Student: How does an antibody grip a surface where greasy side chains lie among charged ones? The target is small ribosomal subunit protein bS18: MPIKKKTNTKSSIRKPKRNTECYFTQTGTKPDYKEALVLRRFISDRGKIIPQKYSGLMSRHQRKLAQEVKKARYMGLIQYTDRHAI

The starting Fv is: VH: QVQLVQSGAEVKKPGASVKVSCKASGYTNKFDTIHWVRQAPGQGLEWMGYIFAKSGLSKYHQNFKDRVTMTRDTSISTAYMELSRLRSDDTAVYYCARGSPNPRKGNTLEYWGQGTTVTVSS VL: DIVMSQSPSSLSASVGDRVTITCKSSQSFYTERIGKDDLAWYQQKPGKSPKLLIYWASTKASGVPDRFSGSGSGTDFTLTISSLQPEDFATYYCQQHTTTVTFGQGTKLEIK

Computed backbone of the complex, before any changes:
Amino acid sequence: MPIKKKTNTKSSIRKPKRNTECYFTQTGTKPDYKEALVLRRFISDRGKIIPQKYSGLMSRHQRKLAQEVKKARYMGLIQYTDRHAI
Amino acid sequence: QVQLVQSGAEVKKPGASVKVSCKASGYTNKFDTIHWVRQAPGQGLEWMGYIFAKSGLSKYHQNFKDRVTMTRDTSISTAYMELSRLRSDDTAVYYCARGSPNPRKGNTLEYWGQGTTVTVSS
Amino acid sequence: DIVMSQSPSSLSASVGDRVTITCKSSQSFYTERIGKDDLAWYQQKPGKSPKLLIYWASTKASGVPDRFSGSGSGTDFTLTISSLQPEDFATYYCQQHTTTVTFGQGTKLEIK
Repeated sequence: MPIKKKTNTKSSIRKPKRNTECYFTQTGTKPDYKEALVLRRFISDRGKIIPQKYSGLMSRHQRKLAQEVKKARYMGLIQYTDRHAI
Repeated sequence: QVQLVQSGAEVKKPGASVKVSCKASGYTNKFDTIHWVRQAPGQGLEWMGYIFAKSGLSKYHQNFKDRVTMTRDTSISTAYMELSRLRSDDTAVYYCARGSPNPRKGNTLEYWGQGTTVTVSS
Repeated sequence: DIVMSQSPSSLSASVGDRVTITCKSSQSFYTERIGKDDLAWYQQKPGKSPKLLIYWASTKASGVPDRFSGSGSGTDFTLTISSLQPEDFATYYCQQHTTTVTFGQGTKLEIK
């Protein structure tokens, strides 16, 4: 469980309106294995998909993210672990 | 000690094409991305796109998508960027850079080639 | 597309000075999950390739001197050089990655 939380969590965005925490809602996009570098934002230092309570994604996007990360790993676009030799 | 070594300077006329190579040496990873970034004289850095070294999956910035082709030859650890229909405002230094596959480093450009000067003049 | 705006565009300073460069993004993609932003800082000297200094907004890359530090989150980010050295005169770029890579326009740091 060792996620380091050393940073300020204060948001600078003024709120109002629809779900501004969900990356895919904000951008009008969906999780897509061909956008593997976007998907890596939601993968922890240990190589695991970040749980929804920490990702801020709406439920349908969290489920799709899981599917697309699995595809990306199978296609060799995202590594399974952080222990690959560099 | 990853190293990226690029091909030499090029002088081209408008309407021609240029193909710049980027050879990776040292340890490389099958999840590496190779990005291409250019810099016009006196200007900032402009991202053009990337290619996954192993799979060949690529993504281009919209400003270049109809003129740029990124390819690779895995047998010689070399990536290529070809820019067609050159104009005088394509005069720039073209860099390749390796994107780290390590989630701990984000989507950063840790290793850079030396740059390739492309001059487009009529 | 994200726009990354750096301030100032250029800056004159003396050896030993404390220098602060800012970078503002047009949108925030901060996530609570790890308390990090995928923002990097690069140093570029004339005729040379850029060099990575900072990633995840505040983490120094390997071999980067302690005088360099990064801070900020959300839309507002800062690179600080605590005691300027002769080799620090260069142009500095911030970079954020979302679906594409976006660089700030650069900040040129010159000798006063």

Tutor: It has to cover the hydrophobic groups without stranding the charges. All structures and outcomes here are computed, not measured. Numbering is sequential along each chain; antibody residues carry VH or VL, and the rest are the target's. Initially, VH covers Leu37 and the Gly76 to Gln79 loop, while VL reaches Val38, Arg41 and Tyr54.

Student: Is VH P101G with VL T31F a help, a hindrance, or neither?

Tutor: A predicted help, so this becomes the working design. VL Thr31 only grazes Phe42, whereas phenylalanine lies against Tyr23, Arg41 and Phe42. VH position 101 stays marginal. Filling that aromatic patch plausibly helps, but the pose shifts and neither replacement is tested alone.

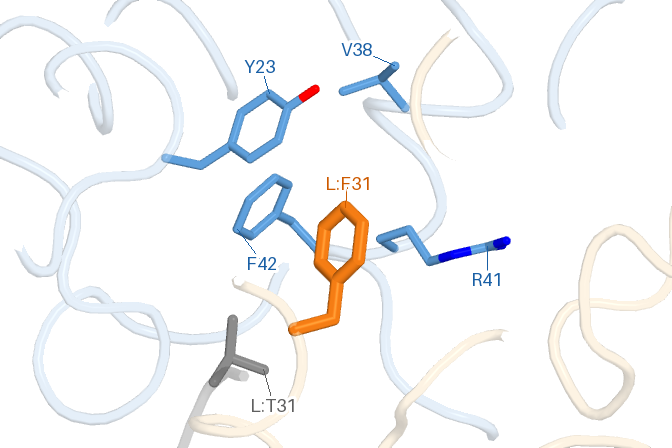
VL T31F beside Tyr23, Arg41 and Phe42, with the old side chain gray, the new orange and target residues blue. Each close-up shows one of several predicted models, with close polar atoms joined by dashes; only those that persist from model to model count as bonds in the text.

Student: Would VH G106E/N107M bind less well than the working design?

Tutor: Yes, far less well in the prediction. Both original residues hydrogen-bond to Arg40, VH Gly106 through its backbone. Methionine keeps only the packing on Leu37 and glutamate finds no steady partner, suggesting those polar links matter.

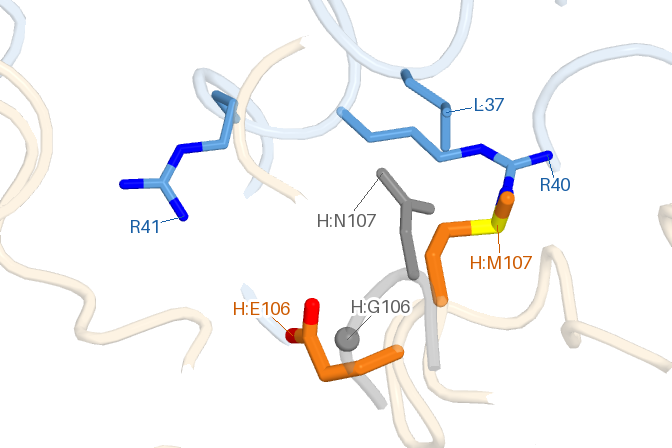
VH G106E/N107M near Leu37, Arg40 and Arg41.

Student: Is VH F31D/F52L worth keeping?

Tutor: No, predicted binding declines sharply. VH Phe31 covers Gly76 through Gln79, and VH Phe52 bridges Leu37 and Leu77. In a shifted pose, their successors offer just a backbone bond to Arg40 and contact with Ala36, probably leaving hydrophobic surface uncovered.

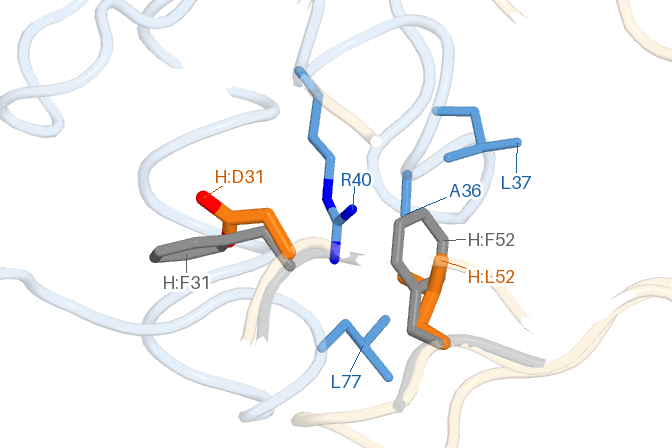
VH F31D/F52L near Ala36, Arg40 and Leu77, with the old binder laid onto the new pose.

Student: What verdict would you give VL T99R/V101W?

Tutor: Favourable; modelled binding goes up, and both join the working design. Arginine keeps threonine's contact with Val38 and adds a hydrogen bond to Tyr23. Tryptophan reaches Leu37, where valine has no steady contact. The longer reach of either could outweigh the bonds to Arg40 and Asp45 lost elsewhere.

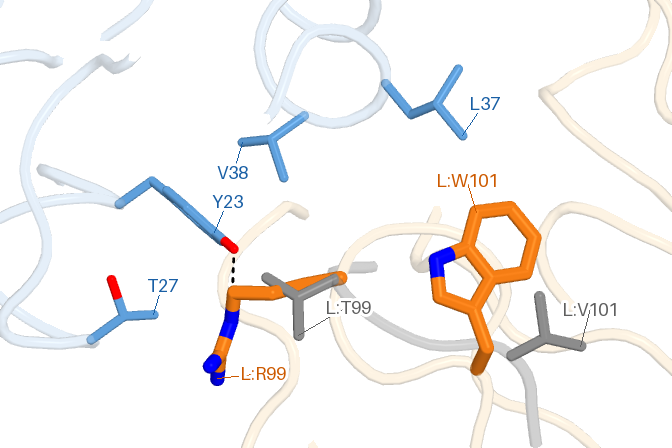
VL T99R/V101W near Tyr23, Leu37 and Val38.

Student: Does VH R104Y/N107D help or hinder?

Tutor: It is predicted to hinder greatly. Tyrosine trades a salt bridge with Asp45 for a bond to its backbone. Aspartate pairs with Arg40 but lacks asparagine's hydrogen-bond donor for the Leu37 backbone, which may be the costlier loss.

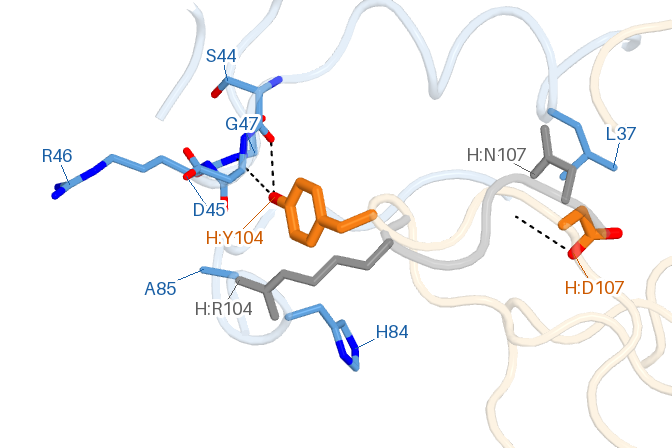
VH R104Y/N107D near Leu37 and Asp45.

Student: Would VL D38Y/T98F weaken binding?

Tutor: Yes, severely, as modelled. VL position 98 moves from Val38 to Tyr23 and Arg41, while VL position 38 loses its salt bridge to Arg41. VL Phe31 also leaves Arg41 and Phe42, so the new rings may crowd it.

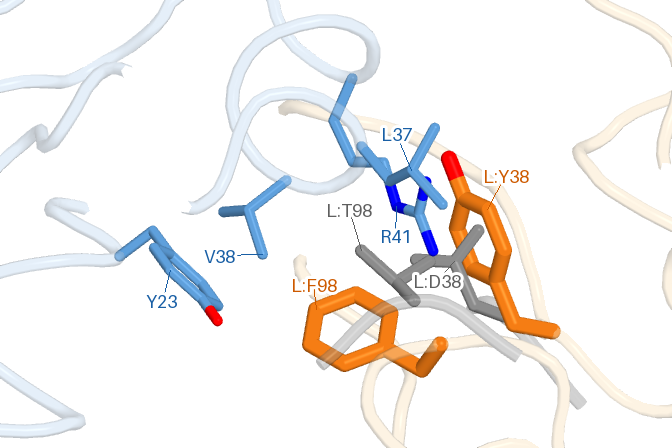
VL D38Y/T98F near Tyr23, Val38 and Arg41.

Student: Would VH R104Y with VL T98F be worth adopting?

Tutor: No, computed binding falls steeply. The Asp45 salt bridge goes, and although phenylalanine adds Tyr23 and Arg41 to its Val38 contact, VL Phe31 again loses Phe42. That repetition hints that VL position 98 should stay small.

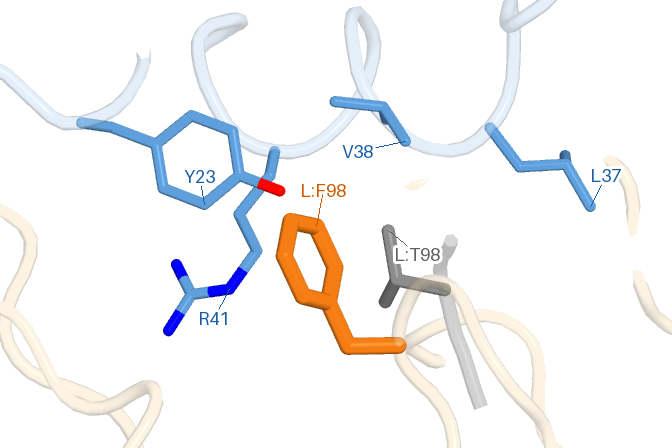
VL T98F near Tyr23, Val38 and Arg41.

Student: How do you judge VH F52L/N107D?

Tutor: Very unfavourably; predicted binding drops far. Leucine merely brushes Leu37 and Leu77, where the ring rests firmly, and aspartate lacks asparagine's bonds to Leu37 and Arg40. The pose shifts, drawing VH Phe31 off Gly76 and Leu77. Either replacement could be responsible.

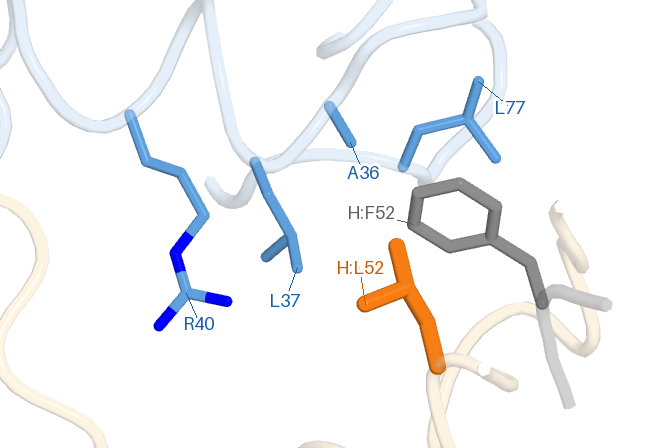
VH F52L near Leu37, Arg40 and Leu77.

Student: Is VH L57F with VL E32Y a help or a hindrance?

Tutor: Neither, really, by prediction, so the working design stands. Phenylalanine touches Lys34 and Leu77 just as leucine does. Tyrosine reaches Tyr54 where glutamate has no partner, but neighbouring contacts disappear, perhaps cancelling the gain.

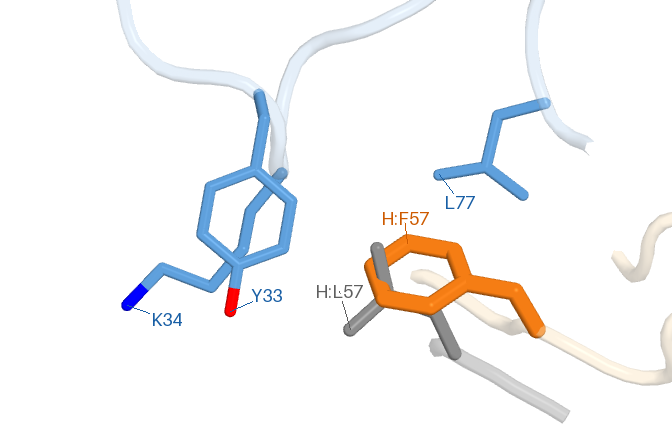
VH L57F near Lys34 and Leu77.

Student: Would the mutant with VH S55I and VL K36E bind less well?

Tutor: Yes, it is expected to bind far less well. Isoleucine settles on Gly76 and Leu77, which serine only skims, and glutamate swaps lysine's backbone bond to Arg41 for a salt bridge. Both look attractive; despite losses at Gln26, Phe42 and Tyr54, the contacts don't readily explain so large a drop.

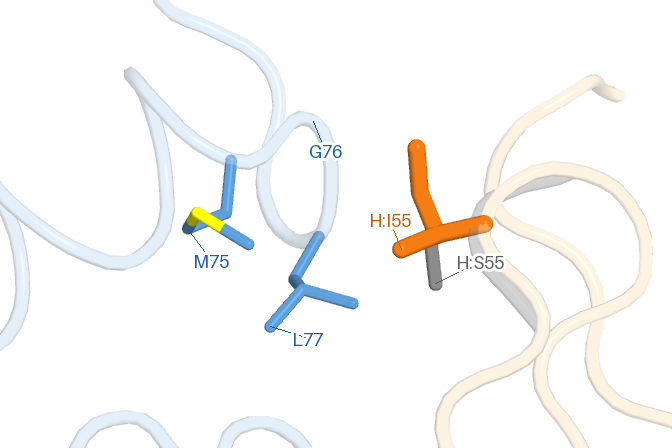
VH S55I near Gly76 and Leu77, with the old binder laid onto the new pose.

Student: Does VH R104I with VL Y30G earn a place?

Tutor: Not especially; predicted binding barely changes, and neither is kept. Isoleucine abandons Asp45, and glycine gives up tyrosine's packing on Tyr23, Gln26 and Thr27. These contacts seem dispensable, which shifts suspicion toward the replacements that accompany VH R104Y.

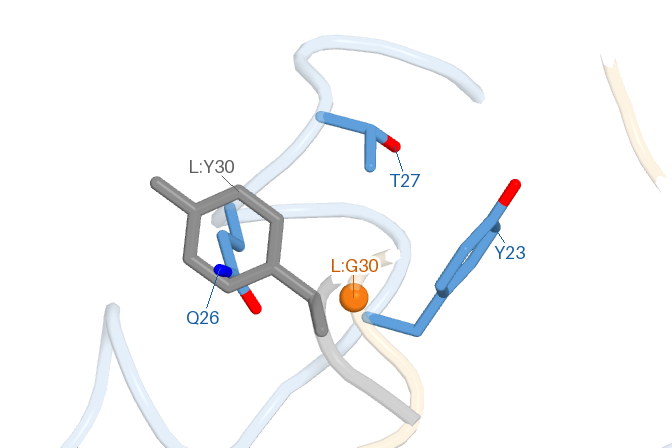
VL Y30G near Tyr23, Gln26 and Thr27.

Student: What is the verdict on VH F31R with VL R33P?

Tutor: Strongly unfavourable in the model. The new arginine keeps phenylalanine's contacts but brings charge to a largely hydrophobic patch. Proline touches Ser55, forfeiting VL Arg33's salt bridge with Glu21 and its bonds to the Lys53 and Tyr54 backbone. The pose shifts, and both may contribute.

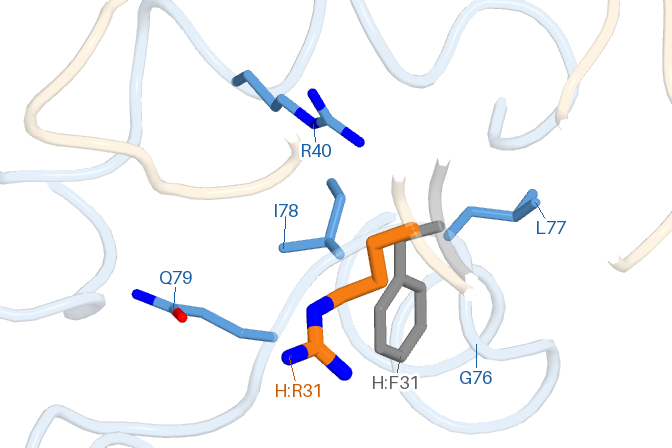
VH F31R near Arg40, Leu77 and Ile78.

Student: Would VL R33M/W56Y help, hinder, or do neither?

Tutor: Hinder, according to the prediction. Methionine lies against Tyr54 and Ser55 but cannot reproduce arginine's polar links, a likely cost. VL position 56 loses its faint touch on Arg41.

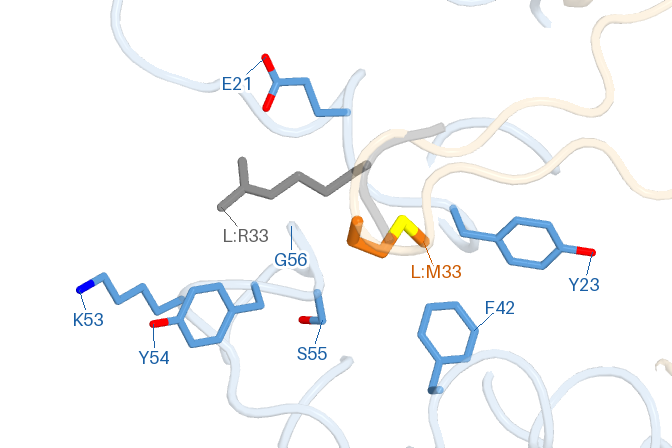
VL R33M near Glu21, Tyr54 and Ser55.

Student: Does VL I34D/W56E bind less well?

Tutor: Yes, computed binding is weaker. VL Ile34 nestles against Arg41, Phe42 and Ser55, whereas aspartate only grazes Tyr54, probably preferring water. Glutamate loses tryptophan's slight contact with Arg41, so a nearby positive charge guarantees no salt bridge.

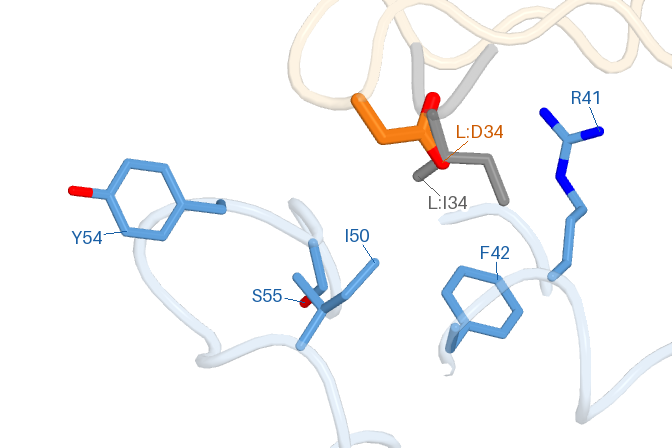
VL I34D near Arg41, Phe42 and Ser55.

Student: Should VH F52Y with VL F31H be kept?

Tutor: No, expected binding declines greatly. Tyrosine holds Leu77 but loses Leu37, and histidine lets go of Tyr23, Arg41 and Phe42. More polar rings apparently suit one or both sites poorly.

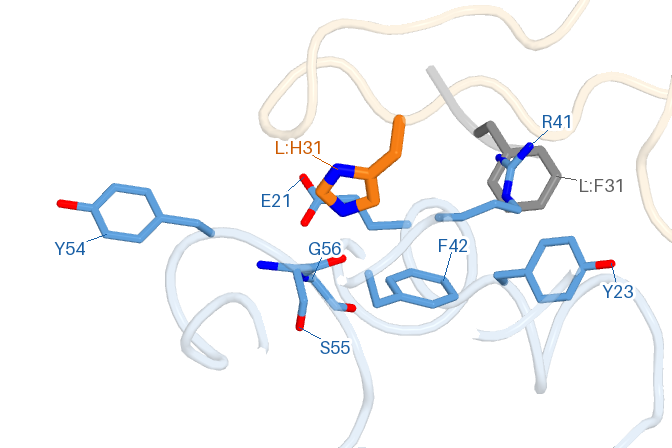
VL F31H near Tyr23, Arg41 and Phe42.

Student: How would you rate VH G101Q with VL W56D?

Tutor: Unfavourable; modelled binding goes down. Unlike glycine, glutamine leans on Arg40 and bonds to the Leu77 backbone, but aspartate has no steady partner, and VL contacts with Tyr54 and Ser55 lapse. Every mutant replacing VL Trp56 fares worse, so although it hardly meets Arg41, it may support neighbouring loops.

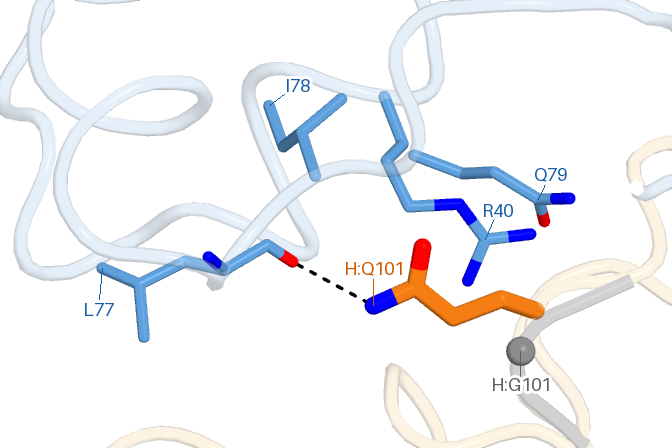
VH G101Q near Arg40, Leu77 and Gln79.

Student: Is VH L57W with VL D38E a help, a hindrance, or neither?

Tutor: A predicted hindrance. Tryptophan retains Lys34 and Leu77, and glutamate retains the Arg41 salt bridge. Yet the pose shifts and hydrogen bonds to Tyr54 and Arg41 vanish elsewhere, perhaps because larger side chains alter the spacing.

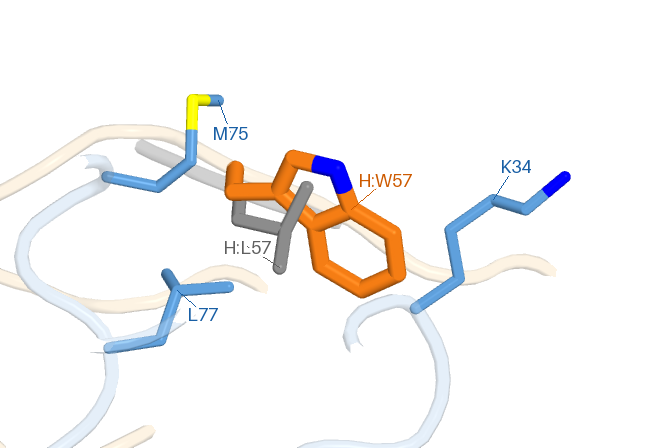
VH L57W near Lys34 and Leu77, with the old binder laid onto the new pose.

Student: Which design comes out best overall?

Tutor: The one carrying VH P101G and VL T31F/T99R/V101W, predicted to bind far better than the start, with a confidently modelled interface: VH: QVQLVQSGAEVKKPGASVKVSCKASGYTNKFDTIHWVRQAPGQGLEWMGYIFAKSGLSKYHQNFKDRVTMTRDTSISTAYMELSRLRSDDTAVYYCARGSGNPRKGNTLEYWGQGTTVTVSS VL: DIVMSQSPSSLSASVGDRVTITCKSSQSFYFERIGKDDLAWYQQKPGKSPKLLIYWASTKASGVPDRFSGSGSGTDFTLTISSLQPEDFATYYCQQHTRTWTFGQGTKLEIK

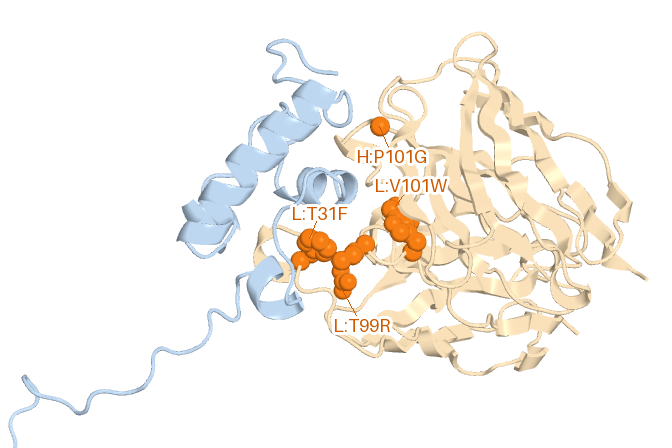
The final complex, with the target pale blue, the binder pale orange and side chains differing from the start as orange spheres.

Student: So what does this target want?

Tutor: Paired replacements leave individual credit uncertain, but the predictions favour hydrophobic cover in two places. VH Phe31, VH Phe52 and VL Trp101 cover the Leu37 and Leu77 region, while VL Phe31 and VL Ile34 sit around Phe42. They also favour well-placed polar partners: VH Asn107 for Arg40 and the Leu37 backbone, VL Asp38 for Arg41, VL Arg33 for Glu21, and VL Arg99 for Tyr23. They discourage making those hydrophobic positions polar, removing those polar partners, enlarging VL positions 38 and 98, or replacing VL Trp56.